# Side-chain swaps in a nanobody against a Paenibacillus PRD domain-containing protein

Target, a PRD domain-containing protein from Paenibacillus: MFNLNEVMEEIPQKTEASAEKLEIVQTLLTDLRLMSEDISLSIPHTKAVIIGIHLLAFLRRVDLDEYLPEIEPEMFEELSTESIELSKRLFSSYQFPPTRKLDDAEVFFLAVHFEAAKSN

Starting nanobody (the binder), numbered sequentially rather than by an antibody scheme: QVQLQESGGGLVQAGGSLRLSCAASGSSFSNNTEGWYRQAPGKQRELVAAIIFGALIFYANSVKGRFTISRDNAANTVYLQMNSLKPEDTAVYYCNVLRPGDGEPAANYWGQGTQVTVSS

Predicted structure:
Amino acid sequence: MFNLNEVMEEIPQKTEASAEKLEIVQTLLTDLRLMSEDISLSIPHTKAVIIGIHLLAFLRRVDLDEYLPEIEPEMFEELSTESIELSKRLFSSYQFPPTRKLDDAEVFFLAVHFEAAKSN
Amino acid sequence: QVQLQESGGGLVQAGGSLRLSCAASGSSFSNNTEGWYRQAPGKQRELVAAIIFGALIFYANSVKGRFTISRDNAANTVYLQMNSLKPEDTAVYYCNVLRPGDGEPAANYWGQGTQVTVSS
């Protein structure tokens, strides 16, 4: 399981981020650590840094009112129910702006990171 | 910026084979989703095959067992090997690279397409 302090030290070394967004990512990664322990998923440090950077990119998309391209529903067939559900749980802990909806592409790409973590 | 160069399309008899190539420049394939879509006249564009984060592979049911997606990381190139081709495989085939925004801005890149025509 990743160390939150070490992950949060590394993220700004790899990408630009505001203090505000880093605080949000820290909260989301705290939630992720608890949720992944509930399902016995151990996320290593390197994967947690990548997930944190992905969450920063998500926050930038929210700020810019941008969406990822639509994905075909069939692509979910390659992901475990566990990974999809973890993605949905993590996004449910984030307070979206009133005009922003969670779309399938965001659920999918975050779930791919969780699926990849199961292999390491 | 990613630029995609497709090649390998053409005319082939039913039962034949073709190999499509999609060379990417301007970025590595790390943390990308690479895929092939096709569009027949009068139909919607459909996903054919994808490699997700260099690990998970998806195929449309209509091509399973006949098509194989692969990549050469050193050449920064994605391939679609198409065997046992049928007239219904006739379409323009598009290479797609989806960058989910892990340390880079999210983006969706398309090639110009390559025509595949399968004669009966």

All structures and outcomes here are computed predictions, and none comes from a laboratory measurement.

## F58Y

Binder F58, in CDR2, lies against the target's helical residues E74, M75 and E78. With the starting nanobody as the template, what does adding a hydroxyl through F58Y do?

Result: The swap is predicted to be tolerated, with no real gain, and the template keeps F58. Y58 holds on to E74 and M75 but not E78. Elsewhere, binder L56 gains target V112 while binder P100 loses target F109. Keeping the aromatic ring probably preserves what matters most here.

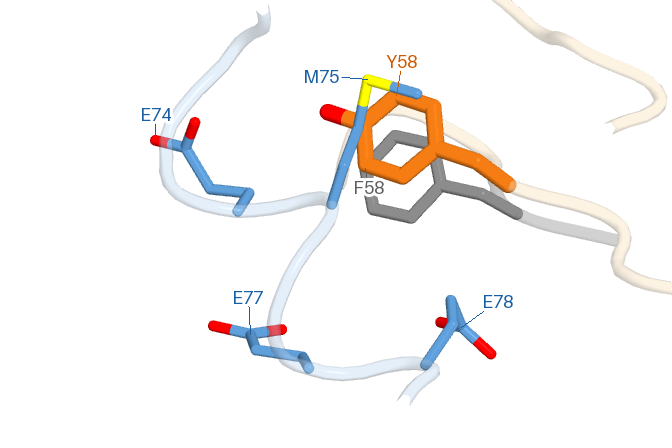
F58Y beside target E74, M75, E77 and E78, with the old side chain in gray, the new one in orange and target residues in blue. These views use one predicted model apiece and draw its polar contacts as dashes; the text follows the consensus of the predictions, so the two can differ.

## F53L

Binder F53, also in CDR2, rests on a largely hydrophobic helical patch formed by target F109, V112 and H113. How does the smaller, nonaromatic side chain of F53L fare?

Result: Predicted binding is stronger, and this mutant becomes the template. L53 meets the same target residues, so the contacts alone do not explain the gain. Leucine may simply fit the patch more comfortably than a rigid ring.

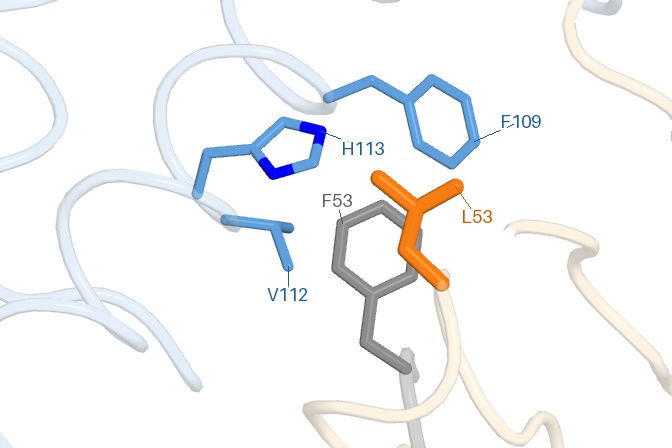
F53L with target F109, V112 and H113.

## L56I

In the template, CDR2 residue L56 leans on target V112. L56I moves the side chain's branch closer to the backbone. Does that matter?

Result: The modelled interaction gets weaker, so L56 stays. I56 contacts target E115 in place of V112. Trading a hydrophobic partner for a charged one probably suits this nonpolar side chain poorly.

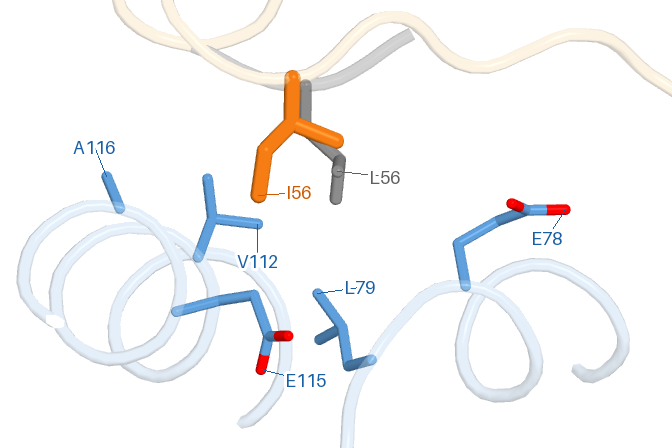
L56I among target E78, L79, V112, E115 and A116.

## D102W

The template's D102, in CDR3, only grazes target I53, H54 and A57, all in a helix. What happens when D102W puts a large aromatic group there?

Result: The swap is predicted to be highly damaging and is dropped. The mutant has no reliable placement on the target, leaving no new contacts to interpret. Tryptophan may be too bulky for the space beside this helix.

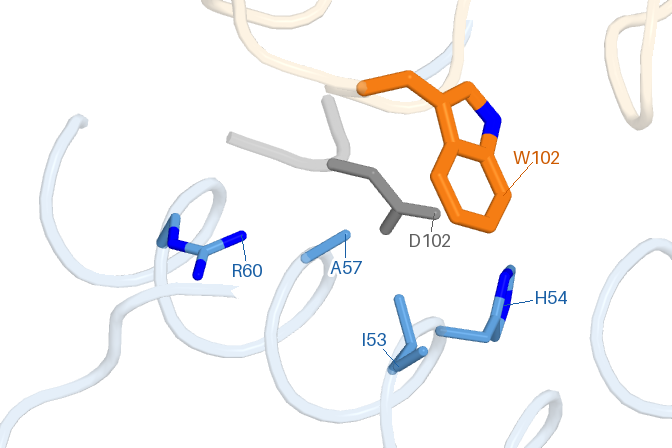
D102W laid onto the template's pose, near target I53, H54, A57 and R60.

## I57E

Binder I57, in CDR2, makes only marginal contact with target E78. How does the complex respond to the negative charge of I57E?

Result: Predicted binding is about the same, and the template is unchanged. The nanobody settles in a different position, with E57 still at the fringe of target E78. The like charges may be too loosely associated to carry much cost.

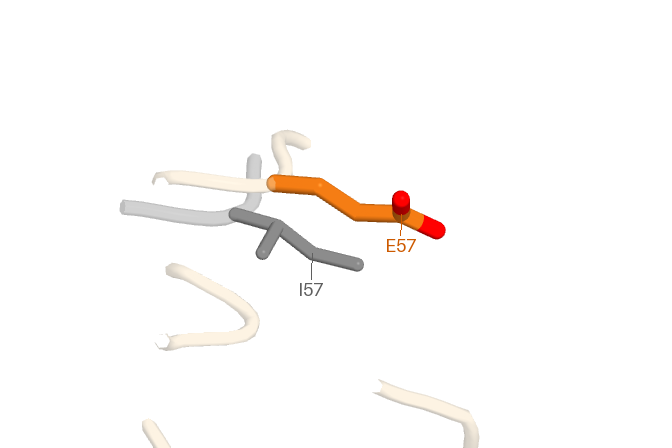
I57E, with no target residue close enough to be drawn.

## F58L

The template's F58 lies against target E74 and E78. What follows when F58L replaces its ring with a branched aliphatic group?

Result: The modelled interface deteriorates sharply, and F58 is kept. No dependable bound arrangement emerges. Since tyrosine is tolerated, the position seems to need a broad, flat ring more than hydrophobicity alone.

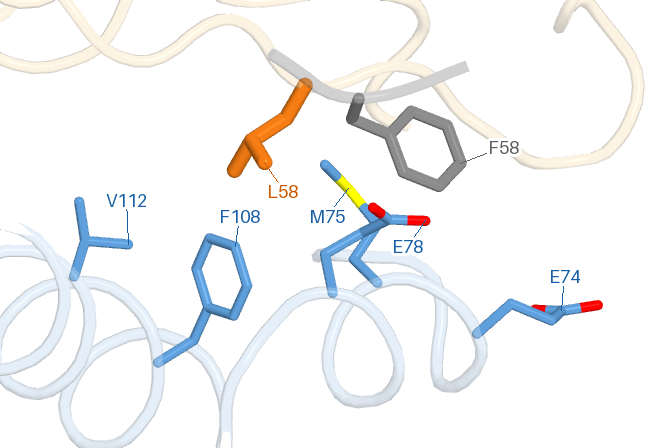
F58L with target E74, M75, E78, F108 and V112.

## L56M

L56M gives the binder a longer, more flexible hydrophobic side chain where leucine touches target V112. What is the effect?

Result: Predicted binding is weaker, and the swap is not carried forward. M56 reaches target L79 and E115 but gives up V112. As with isoleucine, the new partners apparently do not make up for leucine's fit.

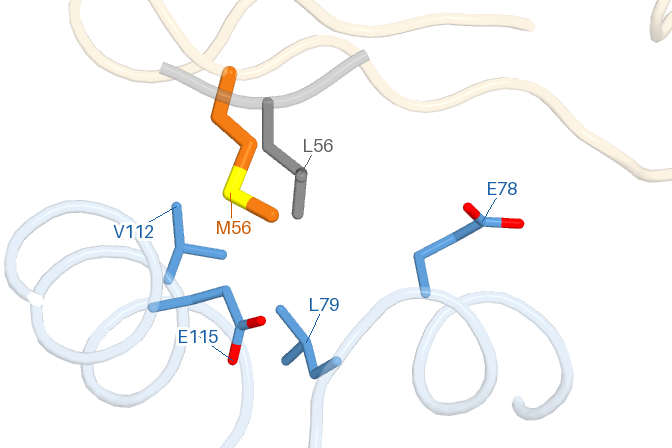
L56M near target E78, L79, V112 and E115.

## G103L

Binder G103, in CDR3, has no side chain and just brushes target T15 and R60. What comes of adding one with G103L?

Result: The modelled interaction gets much weaker, so the glycine remains. The mutant cannot be placed on the target with confidence. The loop may depend on glycine's backbone freedom, or there may be little room for a side chain.

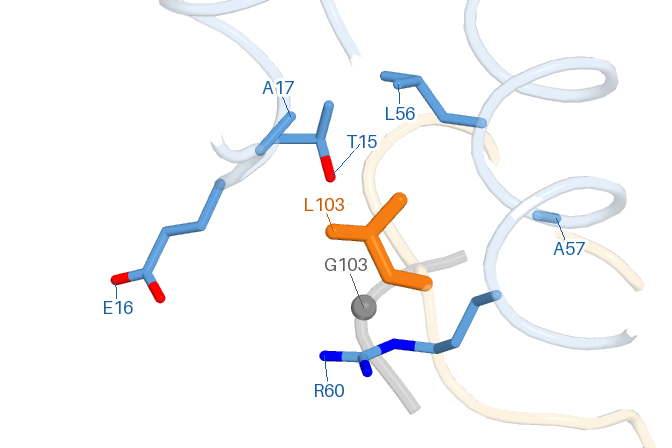
G103L near target T15, E16, A17, L56, A57 and R60.

## I57K

I57K puts a positive charge on the binder where isoleucine skims the target's acidic E78. How does this pairing turn out?

Result: This swap is predicted to be damaging, and I57 stays. The binding geometry becomes uncertain, so no salt bridge can be claimed. The contacts do not explain why lysine fares worse than glutamate, which is the reverse of what simple charge matching suggests.

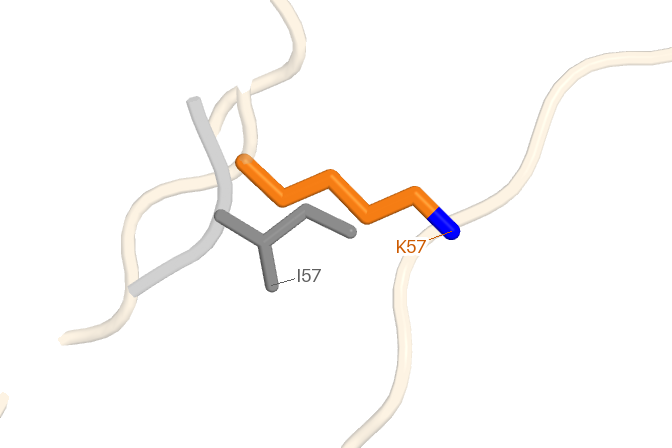
I57K, shown without target residues because none lies near enough.

## L56Y

Binder L56 contacts target V112 through a compact aliphatic side chain. What changes when L56Y presents an aromatic ring instead?

Result: The modelled interface deteriorates, and the template retains leucine. Y56 touches target V112 and A116, but the nanobody moves. Binder L47 loses target E72, and binder L53 loses target F109 and V112. Accommodating the ring seems to cost packing elsewhere, so keeping the V112 contact is not sufficient.

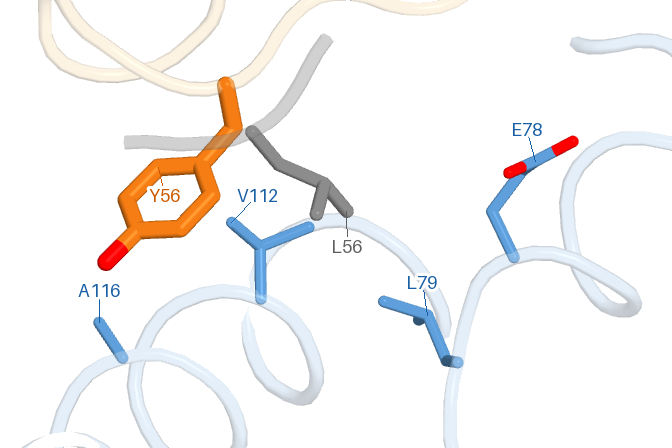
L56Y alongside target E78, L79, V112 and A116.

## L98G

Binder L98, in CDR3, bridges the target's loop residue P69 and helical F109. What does removing its side chain with L98G do?

Result: Predicted binding is far weaker, and L98 is kept. The model offers no trustworthy docking for this mutant. Glycine probably leaves a gap between two hydrophobic target residues and may also loosen CDR3.

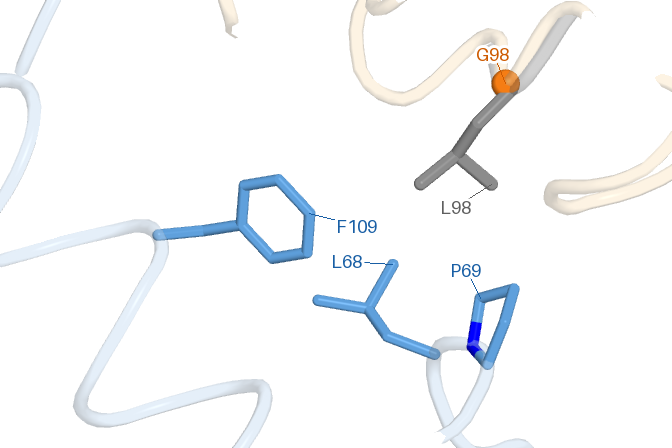
L98G laid onto the template's pose, with target L68, P69 and F109.

## F58N

F58N places a small polar amide where the binder's ring meets target E74 and E78. How does it compare with the template?

Result: The modelled interaction gets weaker, and the swap is set aside. N58 sits against target E78 and hydrogen bonds to it, but loses E74. That bond may explain why asparagine costs less than leucine, though it does not seem to replace the ring's broad surface.

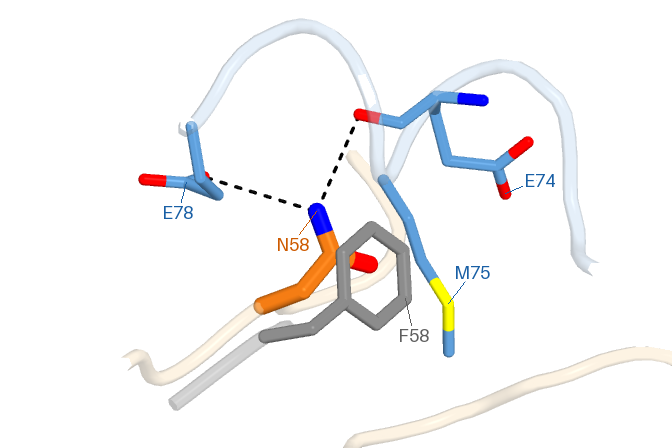
F58N next to target E74, M75 and E78.

## F58I

F58I offers target E74 and E78 a nonpolar side chain branched near the backbone, in place of the binder's phenyl ring. What is the outcome?

Result: The swap is predicted to be severely damaging, so F58 stays. As with leucine, the mutant finds no convincing position on the target. Both aliphatic replacements point to a preference for aromatic shape here.

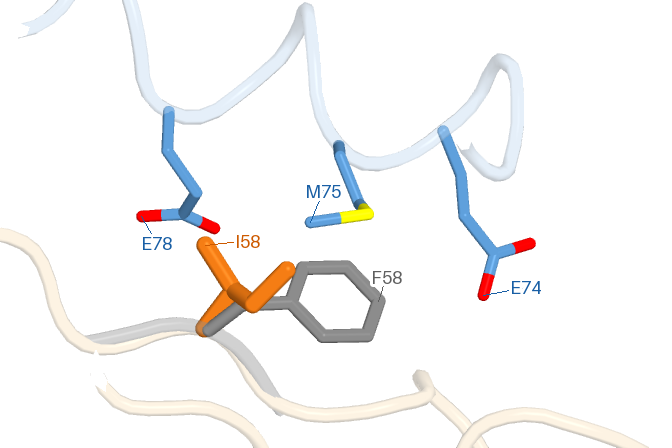
F58I laid onto the template's pose, by target E74, M75 and E78.

## G103I

Binder G103 lies at the edge of contact with target T15 and R60. How does the loop take the beta-branched side chain of G103I?

Result: The modelled interface deteriorates greatly, and glycine is retained. How this mutant would sit on the target is unresolved. Isoleucine restricts the backbone and adds bulk, either of which could disturb CDR3.

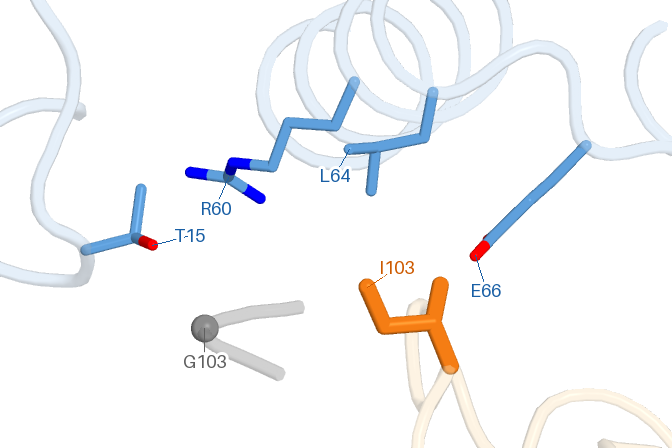
G103I laid onto the template's pose, near target T15, R60, L64 and E66.

## N108T

Binder N108, in CDR3, rests against the target's loop residue P69. What does the shorter but still polar side chain of N108T bring?

Result: Predicted binding is weaker, and the template keeps N108. T108 leaves P69 and only grazes target R61 and L68. The nanobody also repositions, and binder L53 loses target V112. The cost may therefore lie partly in disturbed CDR2 packing.

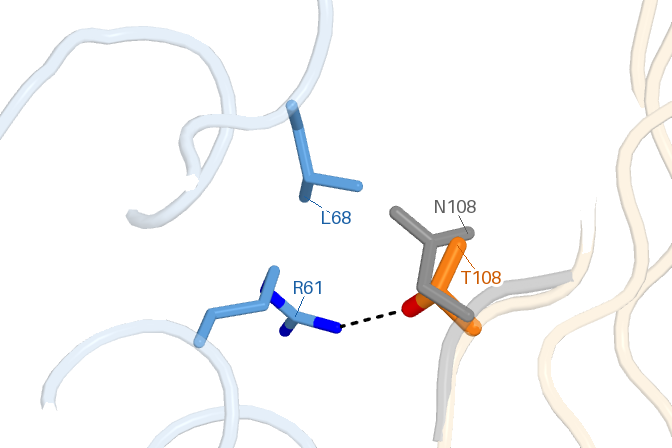
N108T with target R61 and L68, the previous binder laid onto the new pose.

## D102V

Binder D102 has only light contact with target I53, H54 and A57. What happens when D102V substitutes an uncharged side chain of similar size?

Result: The modelled interface improves greatly, and this mutant becomes the template. V102 itself merely brushes target A57. However, binder P100 gains target H54 and L68, while binder N108 loses target P69. The benefit looks indirect: removing the charge without adding tryptophan's bulk may let CDR3 settle more closely against the target.

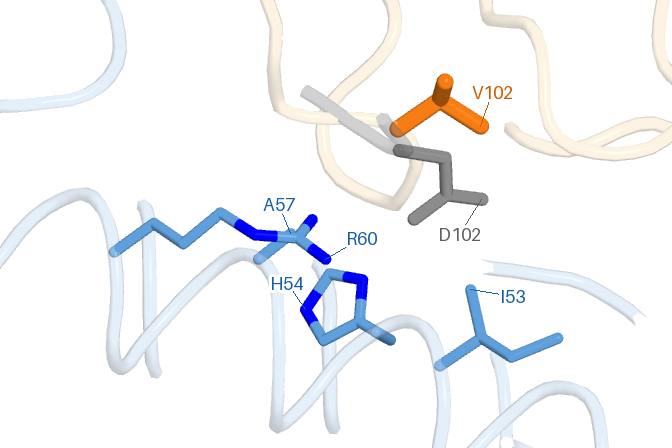
D102V with target I53, H54, A57 and R60.

## G103H

In the template, which now carries L53 and V102, G103 is in faint contact with target A57 and R60. How does the polar ring of G103H fare here?

Result: The modelled interaction gets far weaker, and the swap is discarded. H103 lies against target T15, and the nanobody adopts a different position. Binder K64 gains a salt bridge to target E78, binder L98 reaches target L68, and the backbone of binder G101 hydrogen bonds to target R60.

Meanwhile, binder I52, L53 and L98 lose target M75, V112 and F109, respectively. These hydrophobic losses appear to outweigh the gains. Together with leucine and isoleucine, histidine suggests that this position accommodates bulk poorly, whether polar or not.

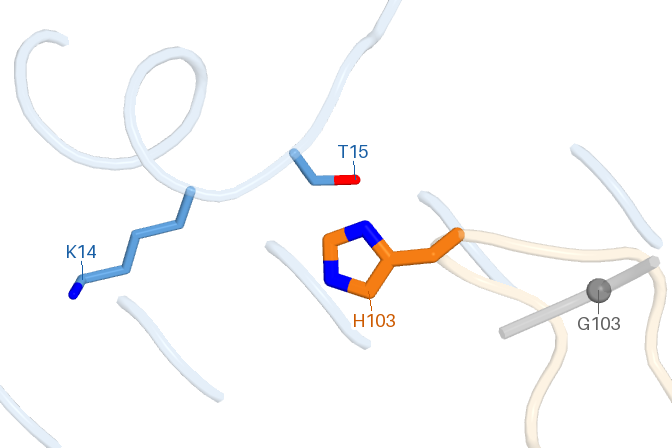
G103H with target K14 and T15, the previous binder laid onto the new pose.

## The final design: F53L+D102V

The best design overall carries F53L+D102V. Its predicted binding is much stronger than that of the starting nanobody, and its interface is modelled with confidence.

Final sequence: QVQLQESGGGLVQAGGSLRLSCAASGSSFSNNTEGWYRQAPGKQRELVAAIILGALIFYANSVKGRFTISRDNAANTVYLQMNSLKPEDTAVYYCNVLRPGVGEPAANYWGQGTQVTVSS

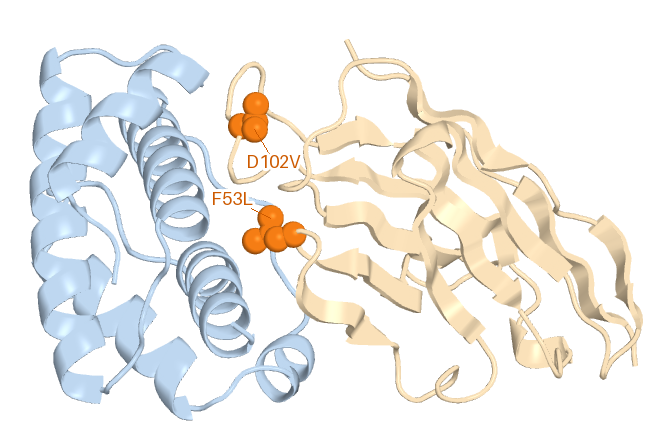
The whole final complex, with the target in pale blue, the binder in pale orange and the side chains changed by F53L+D102V as orange spheres.

## What does this target want from a binder?

The predictions favor hydrophobic coverage of target M75, F108, F109 and V112. Binder I52 touches all of these, L53 covers F109, V112 and H113, and L98 links F109 to P69. Binder T33 adds contact with target F109, and framework L47 meets target E72 and M75. Binder P100 lies against target H54, L68 and F109, with a backbone hydrogen bond to R61. T33, L47, I52 and P100 are never swapped, so their roles rest on modelled contacts alone.

In CDR2, the predictions favor leucine over phenylalanine at 53. Leucine is also preferred at 56, where it finally touches target E78, L79 and V112. Position 58 does best with an aromatic ring against target E74 and M75. In CDR3, the favored choices are leucine at 98, a small nonpolar valine at 102, glycine at 103 and asparagine over threonine at 108.

The predictions argue against bulky residues at 102 or 103, removing the side chain at 98, losing the ring at 58 and placing lysine at 57. In these mutants, a new hydrogen bond or salt bridge does not compensate for lost packing.